Designing a nanobody against a muscle fatty acid-binding protein

A phenylalanine on a beta strand, with valine, threonine and arginine side chains nearby, marks this site on the muscle fatty acid-binding protein of Entomobryomorpha, a group of springtails. The binder is a 121-residue nanobody, numbered sequentially along its chain rather than by an antibody scheme. All structures and binding effects here are computed, not measured.

Target sequence: MAIVQGKYELVDSRLYDEFLKSVGAGMIERDLAWKSKPFMEYVHDHDGKWKQRTIAGVKNSEINFVPGEEFEEEFLGRKLKSKITLEGNRLIHKQRIGPVEATVTREFNGSEMVSFFQVGDTVATRVFRKIA

Starting nanobody: QVQLVESGGGLVQAGGSLRLSCAASGFTRSIKISRWYRQAPGKEREWVAAIYSTGGSTYYADSVKGRFTISRDNAKNTVYLQMNSLKPEDTAVYYCNVVALDSKKVLRFYWGQGTQVTVSA

Computed backbone of the complex, before any changes:
Amino acid sequence: MAIVQGKYELVDSRLYDEFLKSVGAGMIERDLAWKSKPFMEYVHDHDGKWKQRTIAGVKNSEINFVPGEEFEEEFLGRKLKSKITLEGNRLIHKQRIGPVEATVTREFNGSEMVSFFQVGDTVATRVFRKIA
Amino acid sequence: QVQLVESGGGLVQAGGSLRLSCAASGFTRSIKISRWYRQAPGKEREWVAAIYSTGGSTYYADSVKGRFTISRDNAKNTVYLQMNSLKPEDTAVYYCNVVALDSKKVLRFYWGQGTQVTVSA
């Protein structure tokens, strides 16, 4: 399945706190993540450019990327270099956060998007349902 | 090479039960999550259930909660889906899916070929 543009609401989250600890998130950042129910939004322009928005109320973010091209983003108050690649129905987002490399795989299956957050042996999941 | 083989599908009357099995073979890899999906004719594939290796937590789609149970037999490296109180709308090809780390700690996704479940009125 191709990547599906739209807006996705969070419906399940497993082990995400463990992922955040492993990438160096502090208690305040983890508490905010626990309280949030983010929406994810994807927009694909004709030029192969993508927009990924995370809508969590008090803390919203947006990244703009071209698959395969390195870009800068901010995560946990830190600027980092990242790359998103497209593999079938998956966006593979690699982030280098200090000495740690995180890989976030977002798998699109019809009206469902499942995000897998990997650092070392830790694999967390967040399940989203398409609403628009 | 890793293979997933589903079995246990078939024809059953409404209200009946079936147990699906997903036997994973070729395992030198750590399985993190095992999932069941289904695809009815003319519809998109939809998620049904998941079982996590850490803690054994289970999660279900709303349409099957209370009727389906996912479980795992670690000795046989097999995941099951017990389907009770079956309805005609449960008719679909059921697919096993496994998410695992390979020996280089790369996340890999494996799919079975599917097993047909048909529930007659």

At the start, the binder's I33, V99, L107 and F109 gather around that phenylalanine, the target's F116. Each candidate is made from the working design, the best so far, and compared with it.

1. Do K to Y at position 32 and L to R at position 101 improve binding, or are they a liability? Result: a predicted liability. In CDR1, K32 lies against the target's V123 and hydrogen-bonds to the backbone of its D121, while L101 in CDR3 only grazes the target. The candidate has no reliable pose, so neither edit can be singled out.

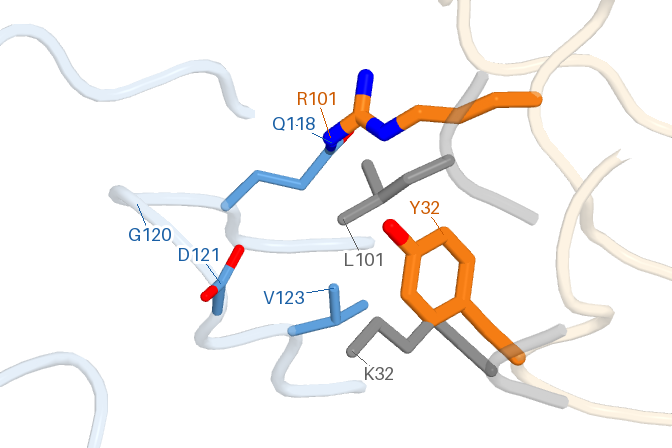
Edits K32Y and L101R near the target's Q118, G120, D121 and V123, with old side chains gray, new ones orange and target residues blue. These views use one predicted model apiece and draw its polar contacts as dashes; the discussion ignores those that don't recur across predictions.

2. Which way does affinity shift with Y to W at position 52 and L to N at position 107? Result: downward, by prediction. Y52 in CDR2 rests on the target's R14 and hydrogen-bonds to its T125; L107 in CDR3 covers the target's F116 and V123. No dependable pose emerges. Losing the tyrosine hydroxyl or putting an amide on a nonpolar patch could each contribute.

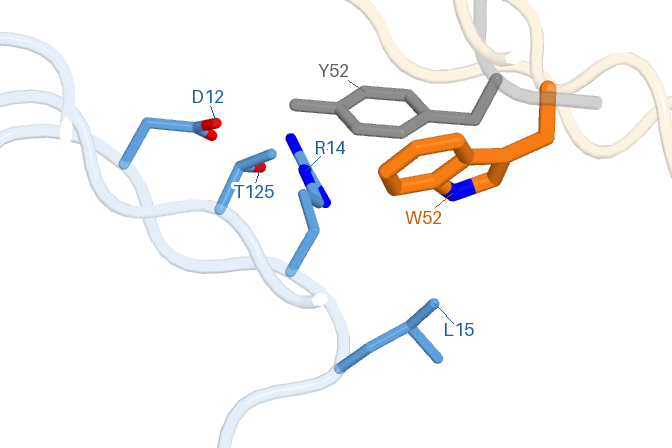
Edit Y52W near the target's D12, R14, L15 and T125.

3. True or false: S to R at position 57 with L to Q at position 107 outperforms the working design? Result: false, it is expected to underperform. S57 in CDR2 just brushes the target's R14, so arginine there may meet charge repulsion. Glutamine again makes position 107 polar. With the pose uncertain, both explanations remain inferences.

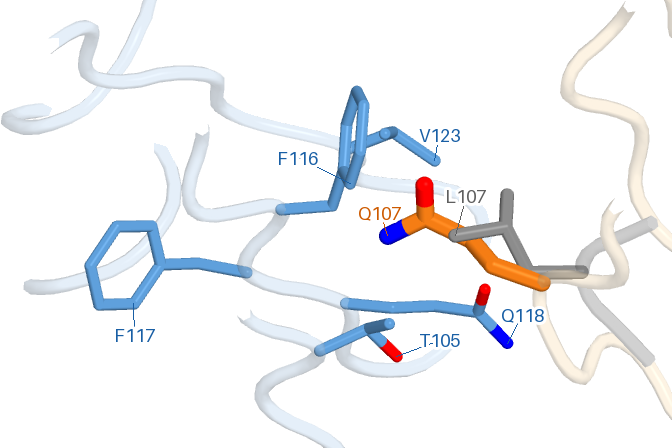
Edit L107Q near the target's F116, Q118 and V123.

4. Is binding tighter, looser or the same with V to I at position 99 and F to L at position 109? Result: looser, as modelled. Both original CDR3 residues touch the target's F116, and F109 also reaches its R90 and T105. The replacements stay hydrophobic, yet the placement becomes unreliable, suggesting that shape matters too.

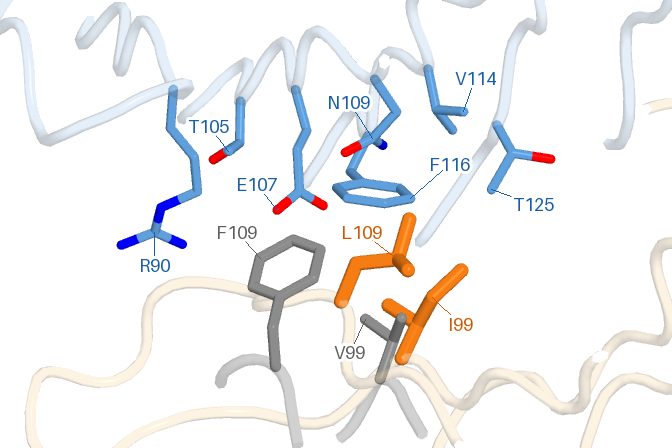
Edits V99I and F109L near the target's R90, T105 and F116.

5. Which binds more strongly, the working design or a candidate with R to T at position 35 and F to Y at position 109? Result: the working design, by prediction. Threonine cannot keep the salt bridge from R35 in CDR1 to the target's E107, and tyrosine adds a hydroxyl to the ring that meets the target's F116. No clear pose shows which matters more.

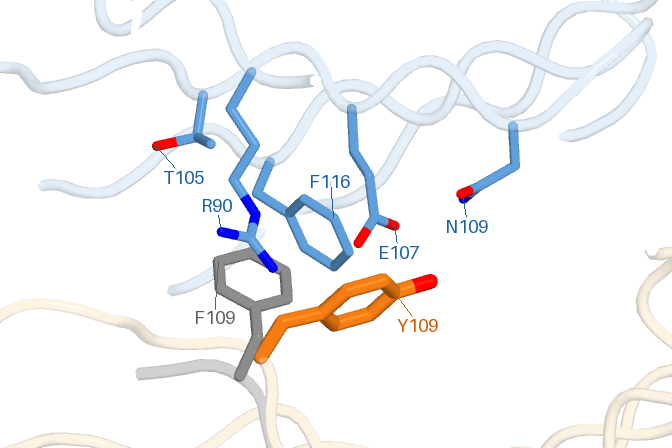
Edit F109Y, laid onto the earlier pose, near the target's R90, T105, E107 and F116.

6. Do Y to Q at position 52 and F to W at position 109 help or hinder? Result: they are predicted to hinder. One edit removes the ring lying along the target's R14; the other enlarges the ring against its R90, T105 and F116. Either could spoil the fit, and the complex cannot be modelled with confidence.

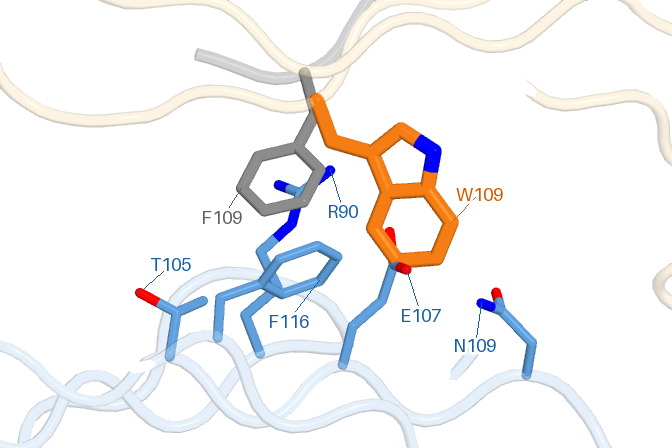
Edit F109W, laid onto the earlier pose, near the target's R90, T105 and F116.

7. Where does A to G at position 100 move affinity? Result: upward, in the prediction. This CDR3 position makes no lasting target contact before or after, so contacts do not explain the gain. Glycine may let the loop bend more comfortably. The edit enters the working design.

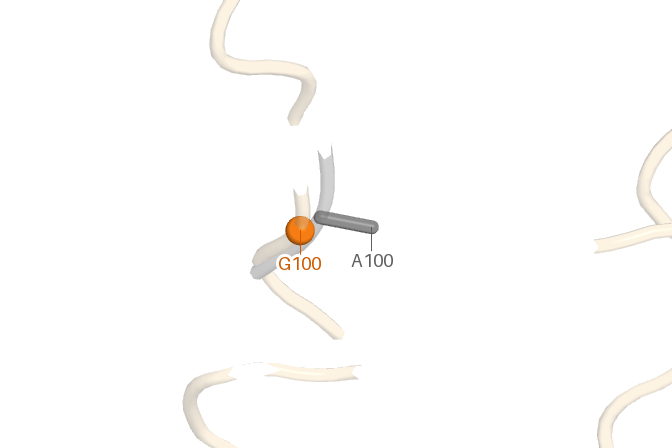
Edit A100G, with no target residue close enough to be drawn.

8. True or false: F to Y at position 109, by itself, beats the working design? Result: false, it is predicted to bind far more weakly. One added hydroxyl is enough to leave the pose in doubt. The space by the target's R90, T105 and F116 may offer it neither room nor a suitable partner.

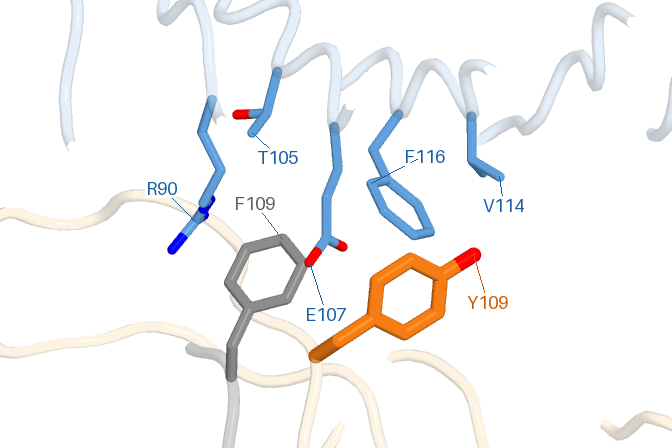
Edit F109Y near the target's R90, T105, E107 and F116.

9. Tighter, looser or the same with S to R at position 30 and K to I at position 32? Result: much tighter, as computed. In CDR1, S30 has no steady partner, whereas R30 hydrogen-bonds to the backbone of the target's D121. I32 keeps lysine's contact with the target's V123 and adds F116, plausibly a better nonpolar match. The binder's Y52 gains a hydrogen bond to the target's D12, while L101 and L107 lose touch with its D121 and V123, respectively. The edits share the credit, and both are kept.

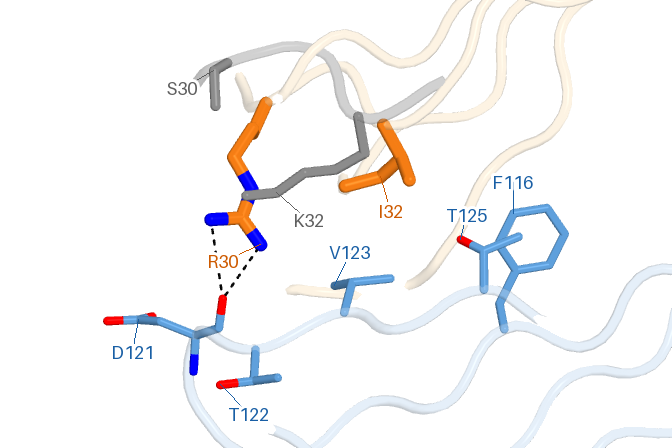
Edits S30R and K32I near the target's F116, D121 and V123.

10. How does V to M at position 99 with L to F at position 107 rank against the working design? Result: far below it in predicted binding. Both original residues sit against the target's F116, and both replacements are larger. Crowding is plausible, but there is no trustworthy pose to confirm it.

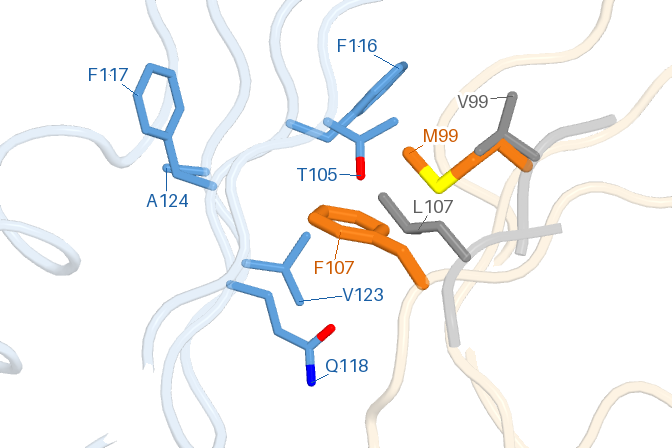
Edits V99M and L107F near the target's T105, F116, Q118 and V123.

11. Are G to D at position 55 and F to E at position 109 an improvement or a liability? Result: a large predicted liability. G55 in CDR2 skims the target's R14, while F109 contacts its R90, T105, E107 and F116. Despite the nearby arginines, the two acids yield no settled pose. Glutamate gives up the ring and may repel the target's E107.

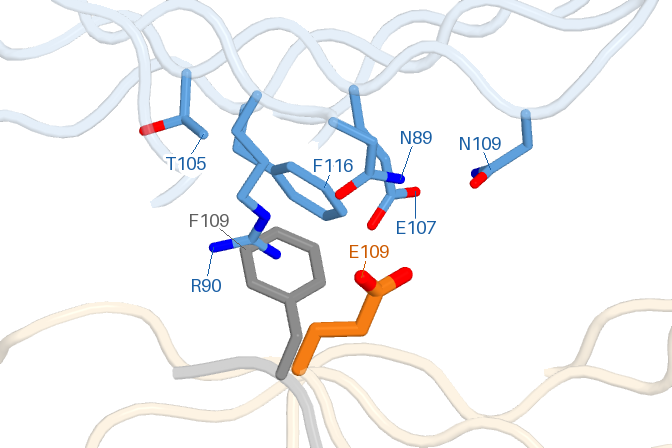
Edit F109E near the target's R90, T105, E107 and F116.

12. Which way does affinity go with R to Y at position 29 and R to E at position 35? Result: it is expected to rise. The pose shifts, and position 35 trades its salt bridge with the target's E107 for one with its R14. Position 29 in CDR1 makes no steady contact either way. The binder's R30 exchanges its backbone hydrogen bond for a salt bridge to the target's D121. In the framework, E44 gains a hydrogen bond to the target's S111, and Y37 leaves the target's N109. The new charge pairs may explain the gain, though neither edit is tested alone. Both carry forward.

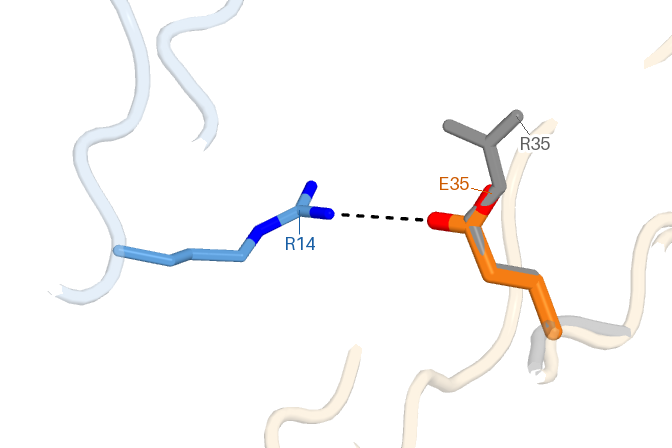
Edit R35E near the target's R14, with the old binder laid onto the new pose.

13. True or false: F to Q at position 109 outperforms the working design? Result: false, its modelled binding is far weaker. Glutamine still touches the target's F116 and hydrogen-bonds to its E107, but loses phenylalanine's contact with its R90. New contacts form with the target's L15, I92 and R90 from elsewhere on the binder, while R30, E44 and L101 lose contacts. The added hydrogen bonds apparently cannot replace a well-fitted ring.

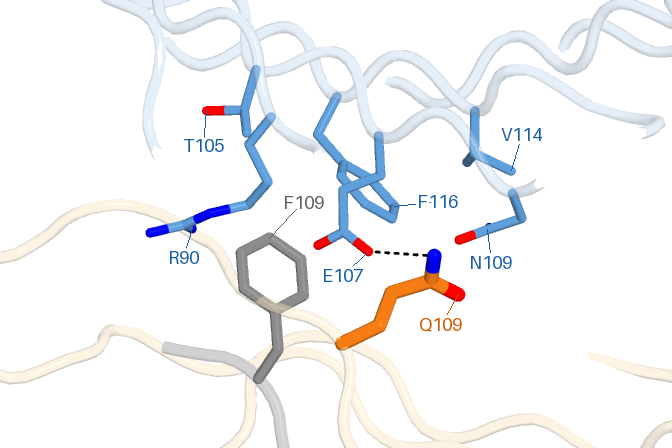
Edit F109Q near the target's R90, T105, E107 and F116.

14. What is the verdict on I to V at position 32 with L to M at position 107? Result: tighter predicted binding. The smaller V32 still meets the target's V123, and flexible M107 adds V123 to leucine's contacts with the target's F116 and Q118. The binder's I33 also reaches V123, and Y29 now touches and hydrogen-bonds to the target's D121. Together the edits seem to let the loops settle more snugly, and both are kept.

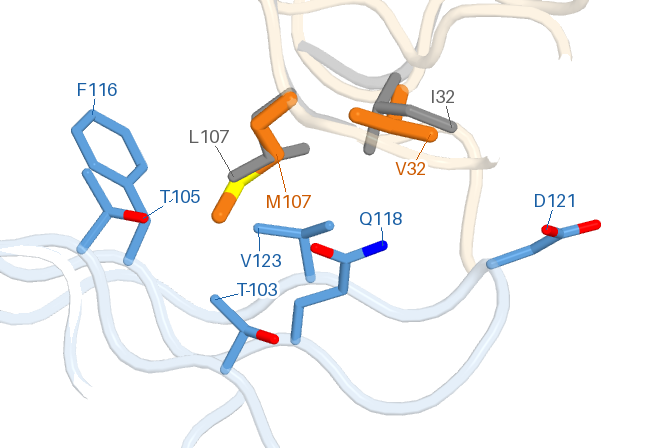
Edits I32V and L107M near the target's F116, Q118, D121 and V123.

15. Which binds more strongly, the working design or one with Y to N at position 52? Result: the working design, by a wide predicted margin. Y52 lies across the target's R14 and L15 and hydrogen-bonds to its T125. Asparagine probably lacks the surface and reach to do both, and the pose becomes uncertain.

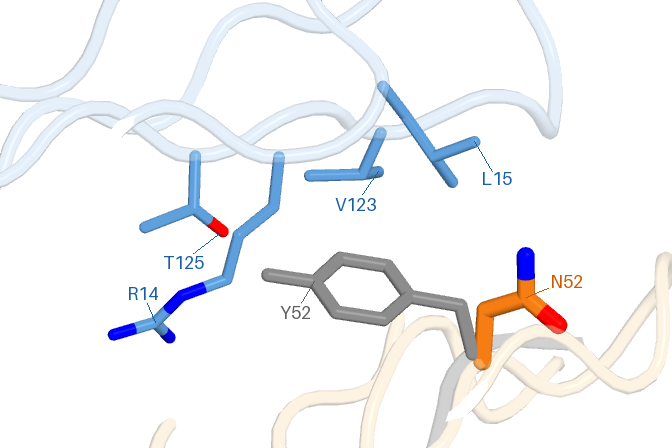
Edit Y52N, laid onto the earlier pose, near the target's R14, L15 and T125.

16. Does R to W at position 108 help or hinder binding? Result: it hinders, by prediction. Neither residue at this CDR3 position holds a target contact, so the effect seems indirect. The binder's L101 gains the target's Q118, but Y29 loses its D121 and V99 loses its F116. The edit is dropped.

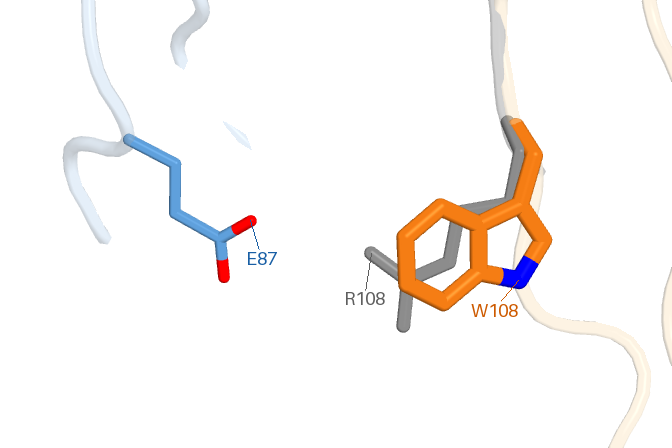
Edit R108W near the target's E87.

The best design is candidate 14, with a confidently modelled interface and far better predicted binding than the start. It carries Y29, R30, V32, E35, G100 and M107 as its edited residues.

Final nanobody: QVQLVESGGGLVQAGGSLRLSCAASGFTYRIVISEWYRQAPGKEREWVAAIYSTGGSTYYADSVKGRFTISRDNAKNTVYLQMNSLKPEDTAVYYCNVVGLDSKKVMRFYWGQGTQVTVSA

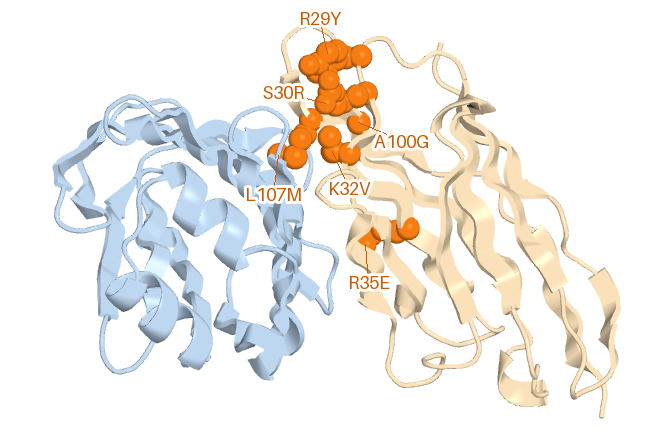
The final complex, with the target pale blue, the binder pale orange and side chains that differ from the start as orange spheres.

What does this target want? The predictions favor a fitted nonpolar cover over its F116 and V123, supplied by the binder's V32, I33, V99, M107 and F109. They favor phenylalanine at position 109, where every candidate with a replacement falls behind, and tyrosine at position 52, which combines a broad ring with a hydrogen bond to the target's T125.

Around this core, they favor complementary polar groups: the binder's R30 and K105 pair with the target's D121, Y29 hydrogen-bonds to it, and E35 pairs with the target's R14. Framework residues W47 and E44 meet the target's R14 and S111, and glycine is preferred at binder position 100.

The clearest edits to avoid are tyrosine or glutamine at binder position 109, asparagine at 52 and tryptophan at 108. Amides or phenylalanine at 107 and larger residues at 99 also look unfavorable, though they are tested only alongside other edits.